Designing a nanobody against a Fusobacteriia DUF4325 protein

The surface our binder covers lies toward the C-terminal end of a DUF4325 domain-containing protein from Fusobacteriia. It spans two helical stretches and the strand between them, mixing hydrophobic side chains with polar groups and lysines.

The target sequence, possibly one domain of the protein: MHIIVKNFLELGRDVLYSNIKRNFEKGKKLVLDFRGIDEIDEEFLGETLGRVIEEHNFQAISTQINFINVNNDIKKSIKKLI

The starting binder, a 125-residue nanobody: QVQLVESGGGSVQAGGSLRLSCAASGKADSILYYGWFRQAPGKEREGVAALRRSDGSTYYADSVKGRFTVSLDNAKNTVYLQMNSLKPEDTALYYCAAHLFGIRRPLSPESYFYWGQGTQVTVSA

Structure prediction before any mutation:
């Protein structure tokens, strides 16, 4: 499953959270694509990806998620969730 | 967080061997991929070798296949790079890298979030 994060900035945090959670819980591998995003609000990321990470065993989730199109600022934000 | 400390660099004549070590600490048990990278002066950082911890799969750049071997001691959270038949072209600063999530291209530096400070390898003609 390929999720373009930028498309959810207007749709809202609950929509992105639900999409990540549903696809992960169905055992689907996820590609989180940060194209078109130079920085991301840490609360937005915490309430979406971060919430799914907290709700699951880290080993189970980490093998199913790939990140692409991440710059250094986005990498820093993701590292804070871990 | 993950901390990585490289060691084992040095000077050697062409044809010689060196073994690099990278000790991982912090959340080291969560590491899924280890990578070895190198950067020569004036060049971009390039992938040398990588290892997926879950199944022991290894990946090598074409320029080092048959000469370099990556391996892992899980008990010590230490990854190694055995470098044989060294050439002057192997001269570079060598970096250990780690990632806790999936990677599509294990030899791509942009895929790794955690990096050591590097250890110098110099190969004389």
């Amino acid at each position: 499953m390929h999720i373009i994060v930028k498309n959810f900035l207007e749709l809202g945090r609950d929509v992105l959270y639900s999409n990540i959670k549903r696809n992960f819980e169905k055992g689907k591998k996820l590609v989180l694509d940060f194209r078109g995003i130079d920085e991301i609000d840490e609360e937005f990321l915490g309430e979406t990806l971060g919430r799914v990470i907290e709700e699951h065993n880290f080993q189970a989730i980490s093998t199913q998620i790939n990140f692409i199109n991440v710059n250094n600022d986005i990498k820093k934000s993701i590292k804070k969730l871990i | 967080q993950v901390q990585l400390v490289e060691s084992g660099g040095g000077s050697v004549q062409a044809g010689g061997s060196l073994r690099l070590s990278c000790a991982a600490s912090g959340k080291a048990d969560s590491i899924l991929y280890y990578g070895w990278f190198r950067q020569a002066p004036g060049k971009e950082r390039e992938g040398v070798a990588a290892l997926r911890r879950s199944d022991g799969s290894t990946y090598y750049a074409d320029s080092v296949k048959g000469r370099f071997t990556v391996s892992l001691d899980n008990a010590k959270n230490t990854v190694y790079l055995q470098m044989n038949s060294l050439k002057p072209e192997d001269t570079a600063l060598y970096y250990c890298a780690a990632h806790l999530f999936g990677i599509r291209r294990p030899l791509s530096p942009e895929s790794y979030f955690y990096w050591g400070q590097g250890t110098q390898v110099t190969v004389s003609a």

Nothing here comes from the bench: structures and outcomes alike are computed. Numbering runs sequentially along each chain and follows no antibody scheme. Substitutions are always in the binder, and each variant is compared with the parent sequence, the best design up to that point.

Binder L100, in the CDR3 loop, rests against target F58 and I82, while Y112, in the same loop, only grazes target K75. Does L100M+Y112K weaken the interaction?

Prediction: Yes, greatly. The model cannot place the variant reliably. Flexible methionine may fit less well, or the new lysine may be repelled by K75; we cannot separate the two.

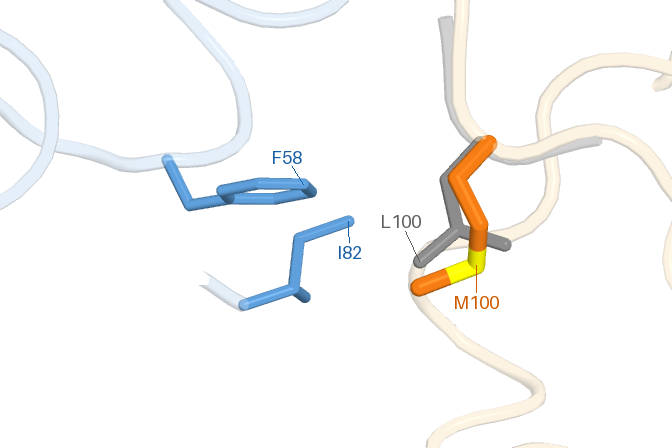
L100M laid onto the parent's pose near target F58 and I82, with the old side chain gray, the new one orange and target residues blue. Dashes in these pictures mark polar contacts in a single prediction; the description keeps to bonds found in a majority of the models.

Binder S30, in CDR1, touches target F58, and F101, in CDR3, nestles among target F58, S62, I65, F67 and I82. May I ask whether S30P+F101K reduces the binder's hold?

Prediction: Yes, the hold is sharply reduced, and no dependable pose emerges. Lysine would bring a charge into a mostly hydrophobic pocket, though proline could also distort CDR1.

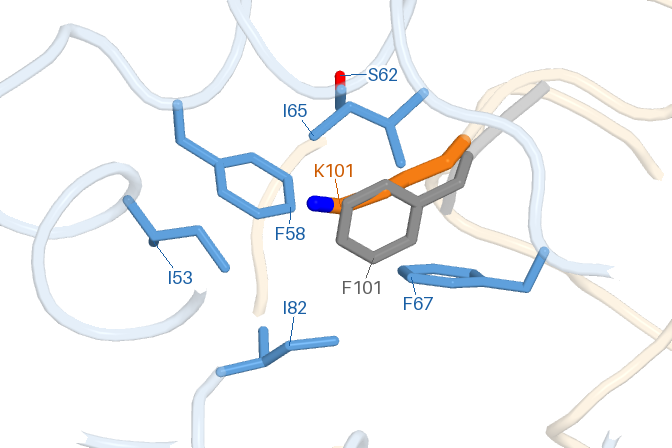
F101K laid onto the parent's pose among target I53, F58, S62, I65, F67 and I82.

Now judge F101M alone, in that same pocket: does binding drop?

Prediction: Yes, steeply, again without a trustworthy pose. Methionine is hydrophobic too, so the pocket probably needs the shape of the flat, rigid phenyl ring as well.

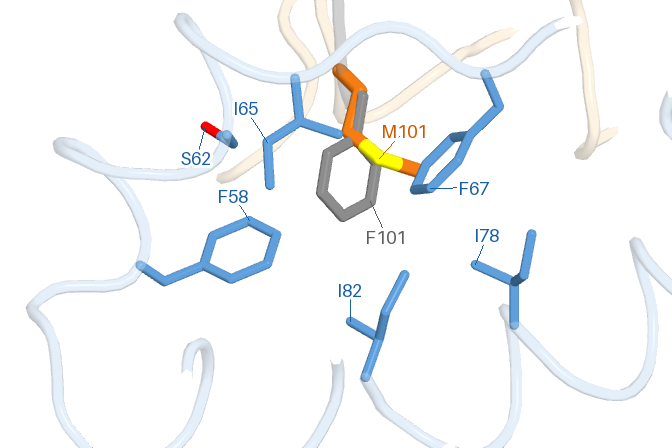
F101M laid onto the parent's pose among target F58, S62, I65, F67, I78 and I82.

Binder Y114, late in CDR3, lies against target K79, and L100 against target F58 and I82. Tighter or looser after L100G+Y114R?

Prediction: Much looser, with no settled arrangement of the chains. Glycine removes a hydrophobic side chain, and arginine puts positive charge beside a lysine. Either could be responsible.

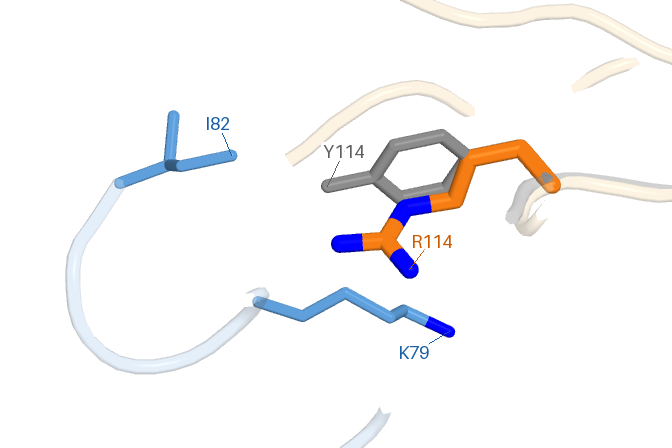
Y114R laid onto the parent's pose beside target K79 and I82.

Binder R104, in CDR3, only brushes N66 on the target's strand. If R104S were built, would it beat the parent sequence?

Prediction: Most likely yes, by a wide margin. S104 hydrogen-bonds to N66, and the binder's framework residue Q1 gains a hydrogen bond to the backbone of target K79. Shedding a long, charged side chain that makes little contact may let the loop settle. R104S joins the parent sequence.

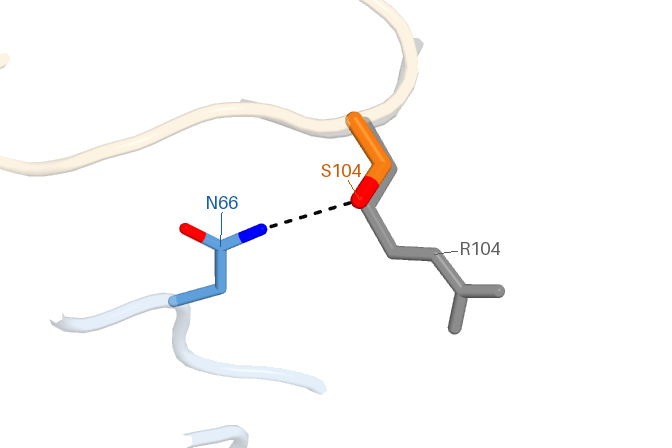
R104S beside target N66.

Back to binder F101, enclosed by target F58, S62, I65, F67 and I82. Does F101Y weaken the interaction?

Prediction: Yes, severely, and the model finds no convincing pose. Tyrosine adds only a hydroxyl, which suggests that the pocket lacks either room or a hydrogen-bonding partner for it.

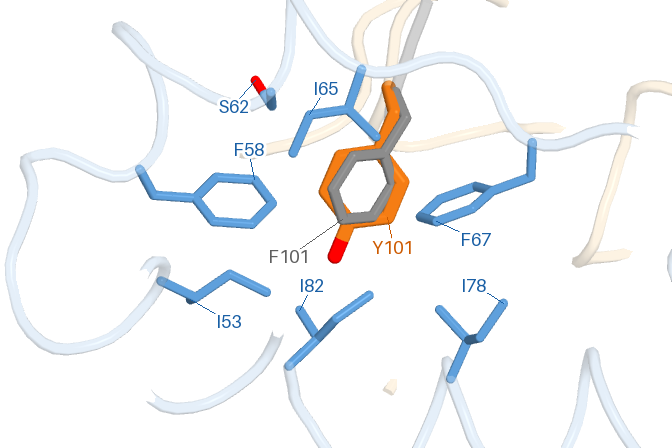
F101Y laid onto the parent's pose among target I53, F58, S62, I65, F67, I78 and I82.

Binder K27, in CDR1, leans on the target's terminal I82, and Y114 on target K79. Would you say K27P+Y114H reduces the hold?

Prediction: Yes, greatly. P27 makes no lasting contact with the target, while H114 still meets K79. The lost CDR1 contact and the smaller ring may both matter.

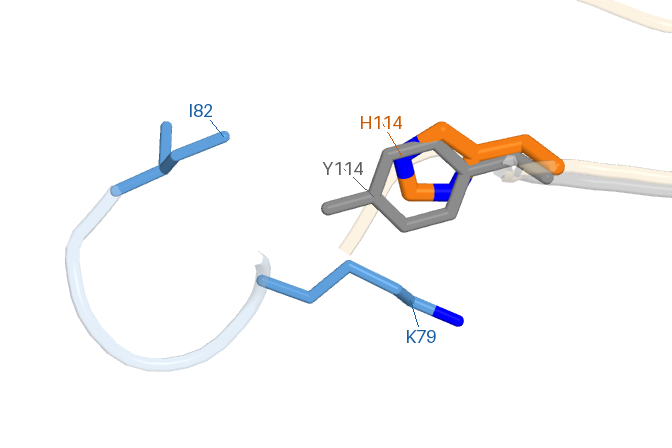
Y114H beside target K79 and I82.

Judge Y114M by itself, again replacing the ring against target K79: does binding drop?

Prediction: Yes, it drops a long way. M114 still reaches K79, so the contacts alone do not explain the loss. A broad aromatic face may suit lysine's hydrocarbon stem and charged tip better than a flexible chain does.

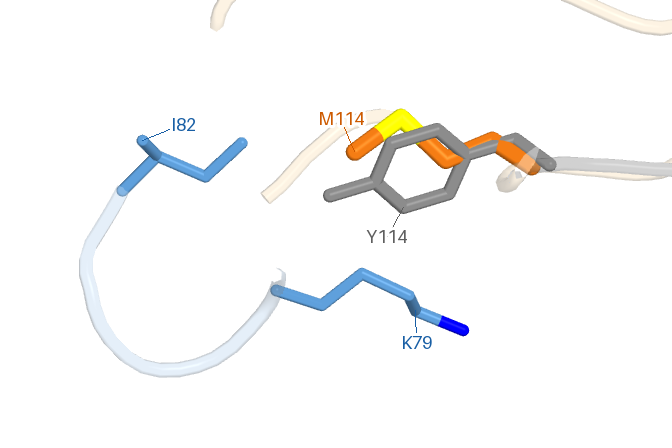
Y114M beside target K79 and I82.

Binder L100 sits between target F58 and I82. Tighter or looser after L100H?

Prediction: Plainly looser. H100 touches the same residues, but the bond from binder Q1 to the target's K79 backbone disappears. A polar ring is probably a poorer match for these hydrophobic neighbors.

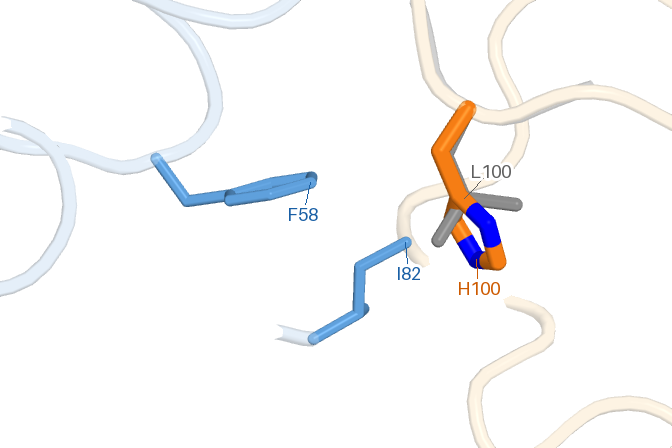
L100H beside target F58 and I82.

Suppose Y114I were built, putting a branched side chain where tyrosine meets target K79. Would it beat the parent sequence?

Prediction: Probably not; it falls far short and cannot be placed with confidence. As with methionine, hydrophobicity seems no replacement for tyrosine's ring.

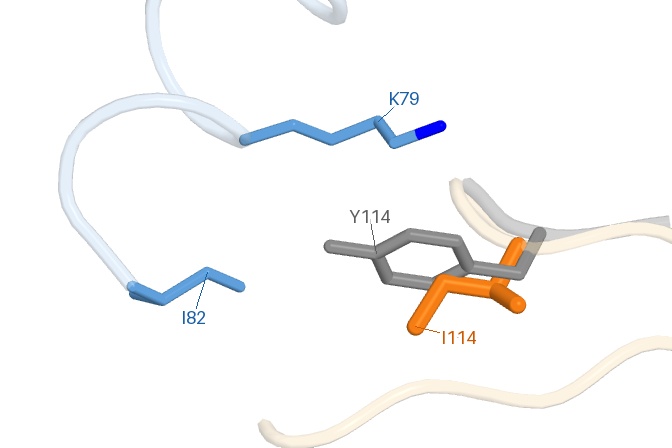
Y114I beside target K79 and I82.

Binder S104 hydrogen-bonds to target N66. Does S104L weaken the interaction?

Prediction: No, it is essentially unaffected. L104 rests against N66, binder I103 gains a backbone hydrogen bond to N66, and binder L32 reaches target S62, while binder K27 and L100 lose their packing with target I82. These shifts may cancel. Serine's hydrogen bond appears dispensable, so its earlier gain may owe more to removing arginine. The parent sequence keeps serine.

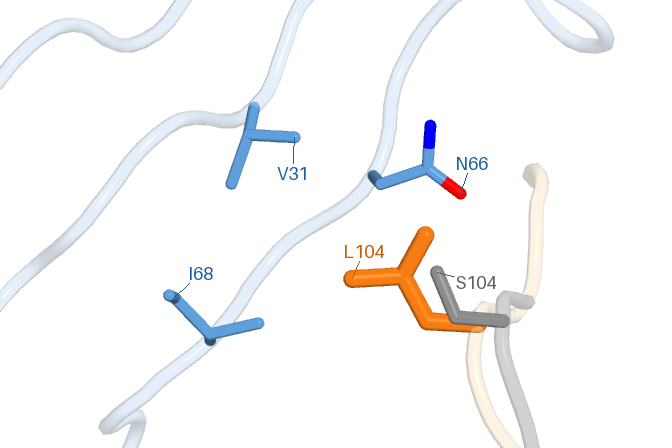
S104L near target V31, N66 and I68.

Binder H99, in CDR3, makes only glancing contact with target F67, and its neighbor L100 meets target F58 and I82. Do you think H99Y+L100V reduces the hold?

Prediction: Yes, heavily, leaving no credible pose. Valine may be too short to span leucine's partners, or tyrosine may crowd the base of the loop; neither is tried alone.

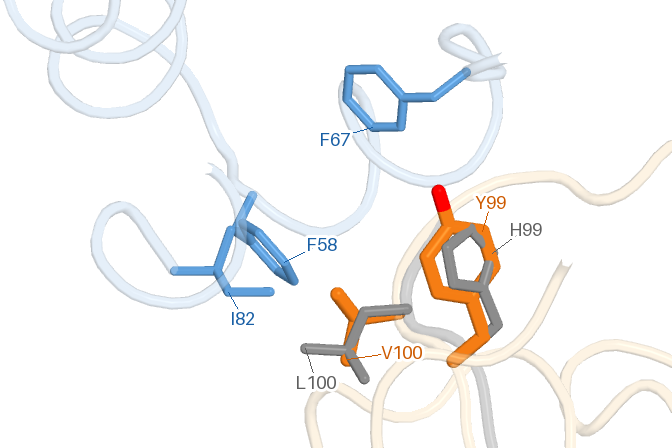
H99Y+L100V near target F58, F67 and I82.

Binder K27 contacts target I82, the backbone of D29 in CDR1 hydrogen-bonds to target Q59, and F101 fills its pocket. Judge K27F+D29L+F101E: does binding drop?

Prediction: Yes, drastically, and the placement becomes uncertain. Burying glutamate's charge is a likely cost, given how milder substitutions at 101 fare, but the CDR1 changes may contribute.

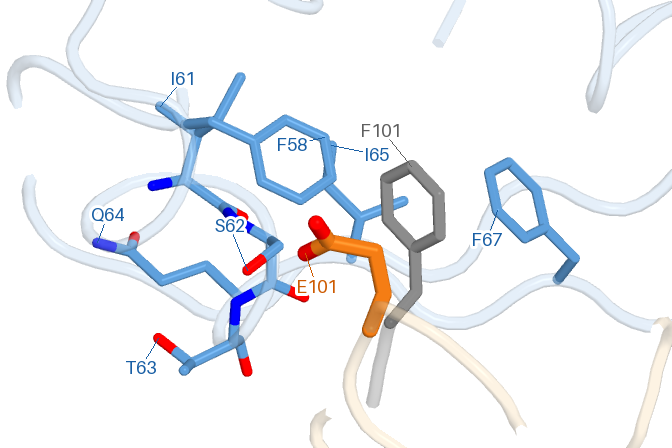
F101E laid onto the parent's pose near target F58, I61, S62, T63, Q64, I65 and F67.

Binder L100 and F101 both touch target F58 and I82, and Y112 skims target K75. Tighter or looser after L100N+F101Y+Y112F?

Prediction: Far looser, with no reliable pose. F101Y alone already causes a large predicted loss in this parent sequence, so we learn little about the other two substitutions.

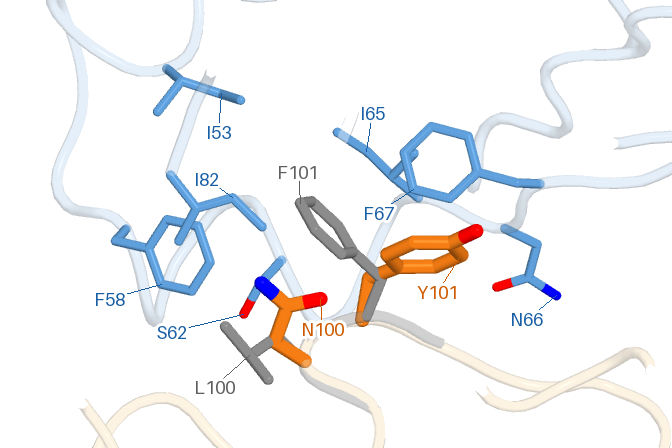
L100N and F101Y laid onto the parent's pose near target I53, F58, S62, I65, N66, F67 and I82.

Consider binder L100 against target F58 and I82 once more. Would L100F beat the parent sequence?

Prediction: Probably not; it falls well short. F100 keeps both partners, but binder K27 no longer rests on I82. The bulkier ring may disturb its neighbors; together with histidine's result, this suggests that shape matters here as well as hydrophobicity.

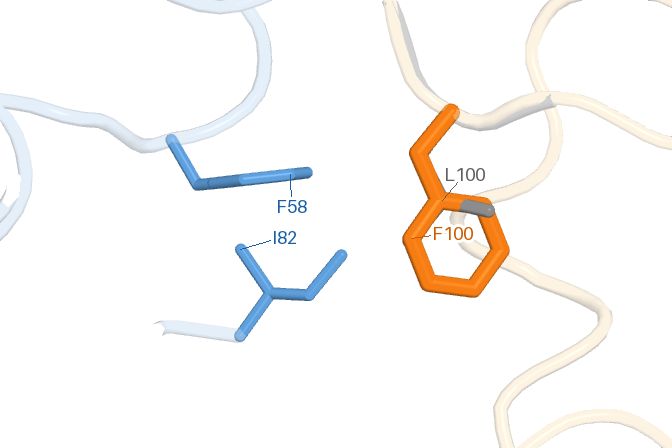
L100F beside target F58 and I82.

In CDR3, binder G102 forms backbone-to-backbone hydrogen bonds with target S62 and I65, R105 has no persistent target contact, and Y112 just reaches target K75. Does G102A+R105D+Y112W weaken the interaction?

Prediction: No, the interaction clearly tightens. A102 keeps the backbone bonds and adds contact with target N66, W112 hydrogen-bonds through its backbone to K75, and D105 stays off the target. Binder F113 loses contact with target V70. Alanine may steady the loop, and reduced positive charge may suit the target's lysines, but no single substitution can take the credit. All three enter the parent sequence.

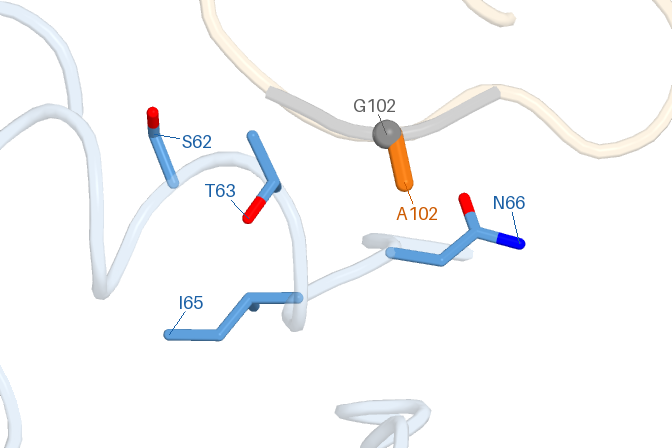
G102A beside target S62, T63, I65 and N66.

Binder S30 touches target F58, while R52, in CDR2, makes no regular contact with the target. If you don't mind my asking, does S30L+R52N reduce the hold?

Prediction: No, the hold becomes distinctly firmer. L30 lies against F58, and N52 remains out of contact. Binder K27 gains a hydrogen bond to the backbone of target I82, while A102 loses its contact with N66. Leucine plausibly covers the aromatic ring better than serine, though removing another arginine could also help. Both substitutions are kept.

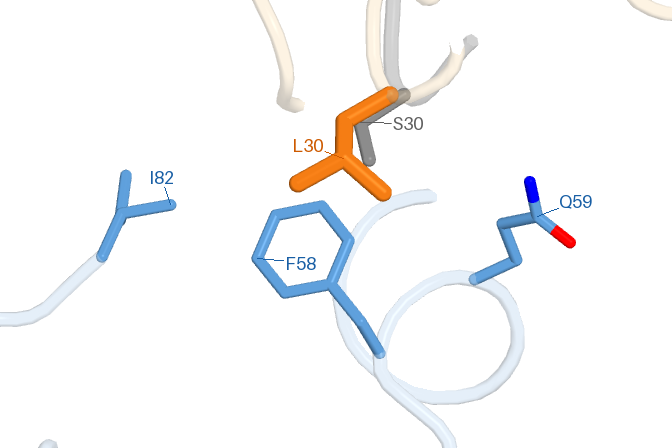
S30L near target F58, Q59 and I82.

The best design overall therefore carries S30L+R52N+G102A+R104S+R105D+Y112W. Its interface is modelled with confidence, and its predicted binding is far better than the starting design's.

The final sequence: QVQLVESGGGSVQAGGSLRLSCAASGKADLILYYGWFRQAPGKEREGVAALNRSDGSTYYADSVKGRFTVSLDNAKNTVYLQMNSLKPEDTALYYCAAHLFAISDPLSPESWFYWGQGTQVTVSA

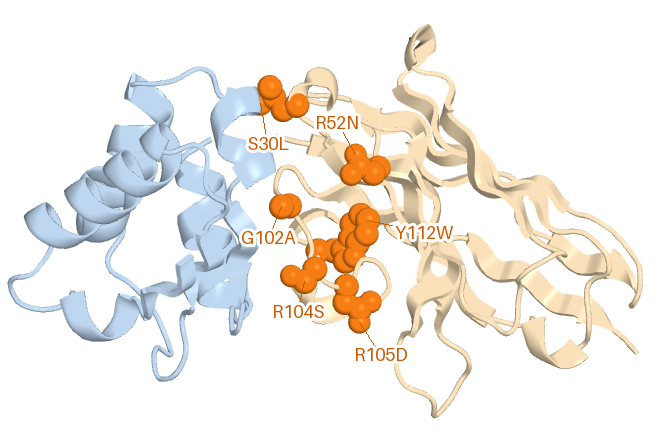
The whole final complex, with the target pale blue, the binder pale orange and side chains that differ from the start as orange spheres.

So what does this target want from a binder? The predictions favor phenylalanine at binder position 101, in the pocket formed by target F58, S62, I65, F67 and I82, with leucine at 100 against F58 and I82. They favor tyrosine at 114 against target K79. Beside it, binder F113 covers target F67, K75, I78 and K79, although its replacement is untested.

Around this core, the favored design has a small residue at 102 whose backbone bonds to target S62 and I65, and an uncharged one at 104 by target N66, where serine and leucine do about equally well. Leucine at 30, tryptophan at 112 and the loss of arginines at 52 and 105 are supported only in combination. Hydrogen bonds from binder Q1, K27, E110 and W112 line the target's C-terminal stretch.

The predictions argue against arginine at 104, histidine or phenylalanine at 100, and methionine or isoleucine at 114. At 101 they favor no change at all, since even methionine or one added hydroxyl brings a large computed loss.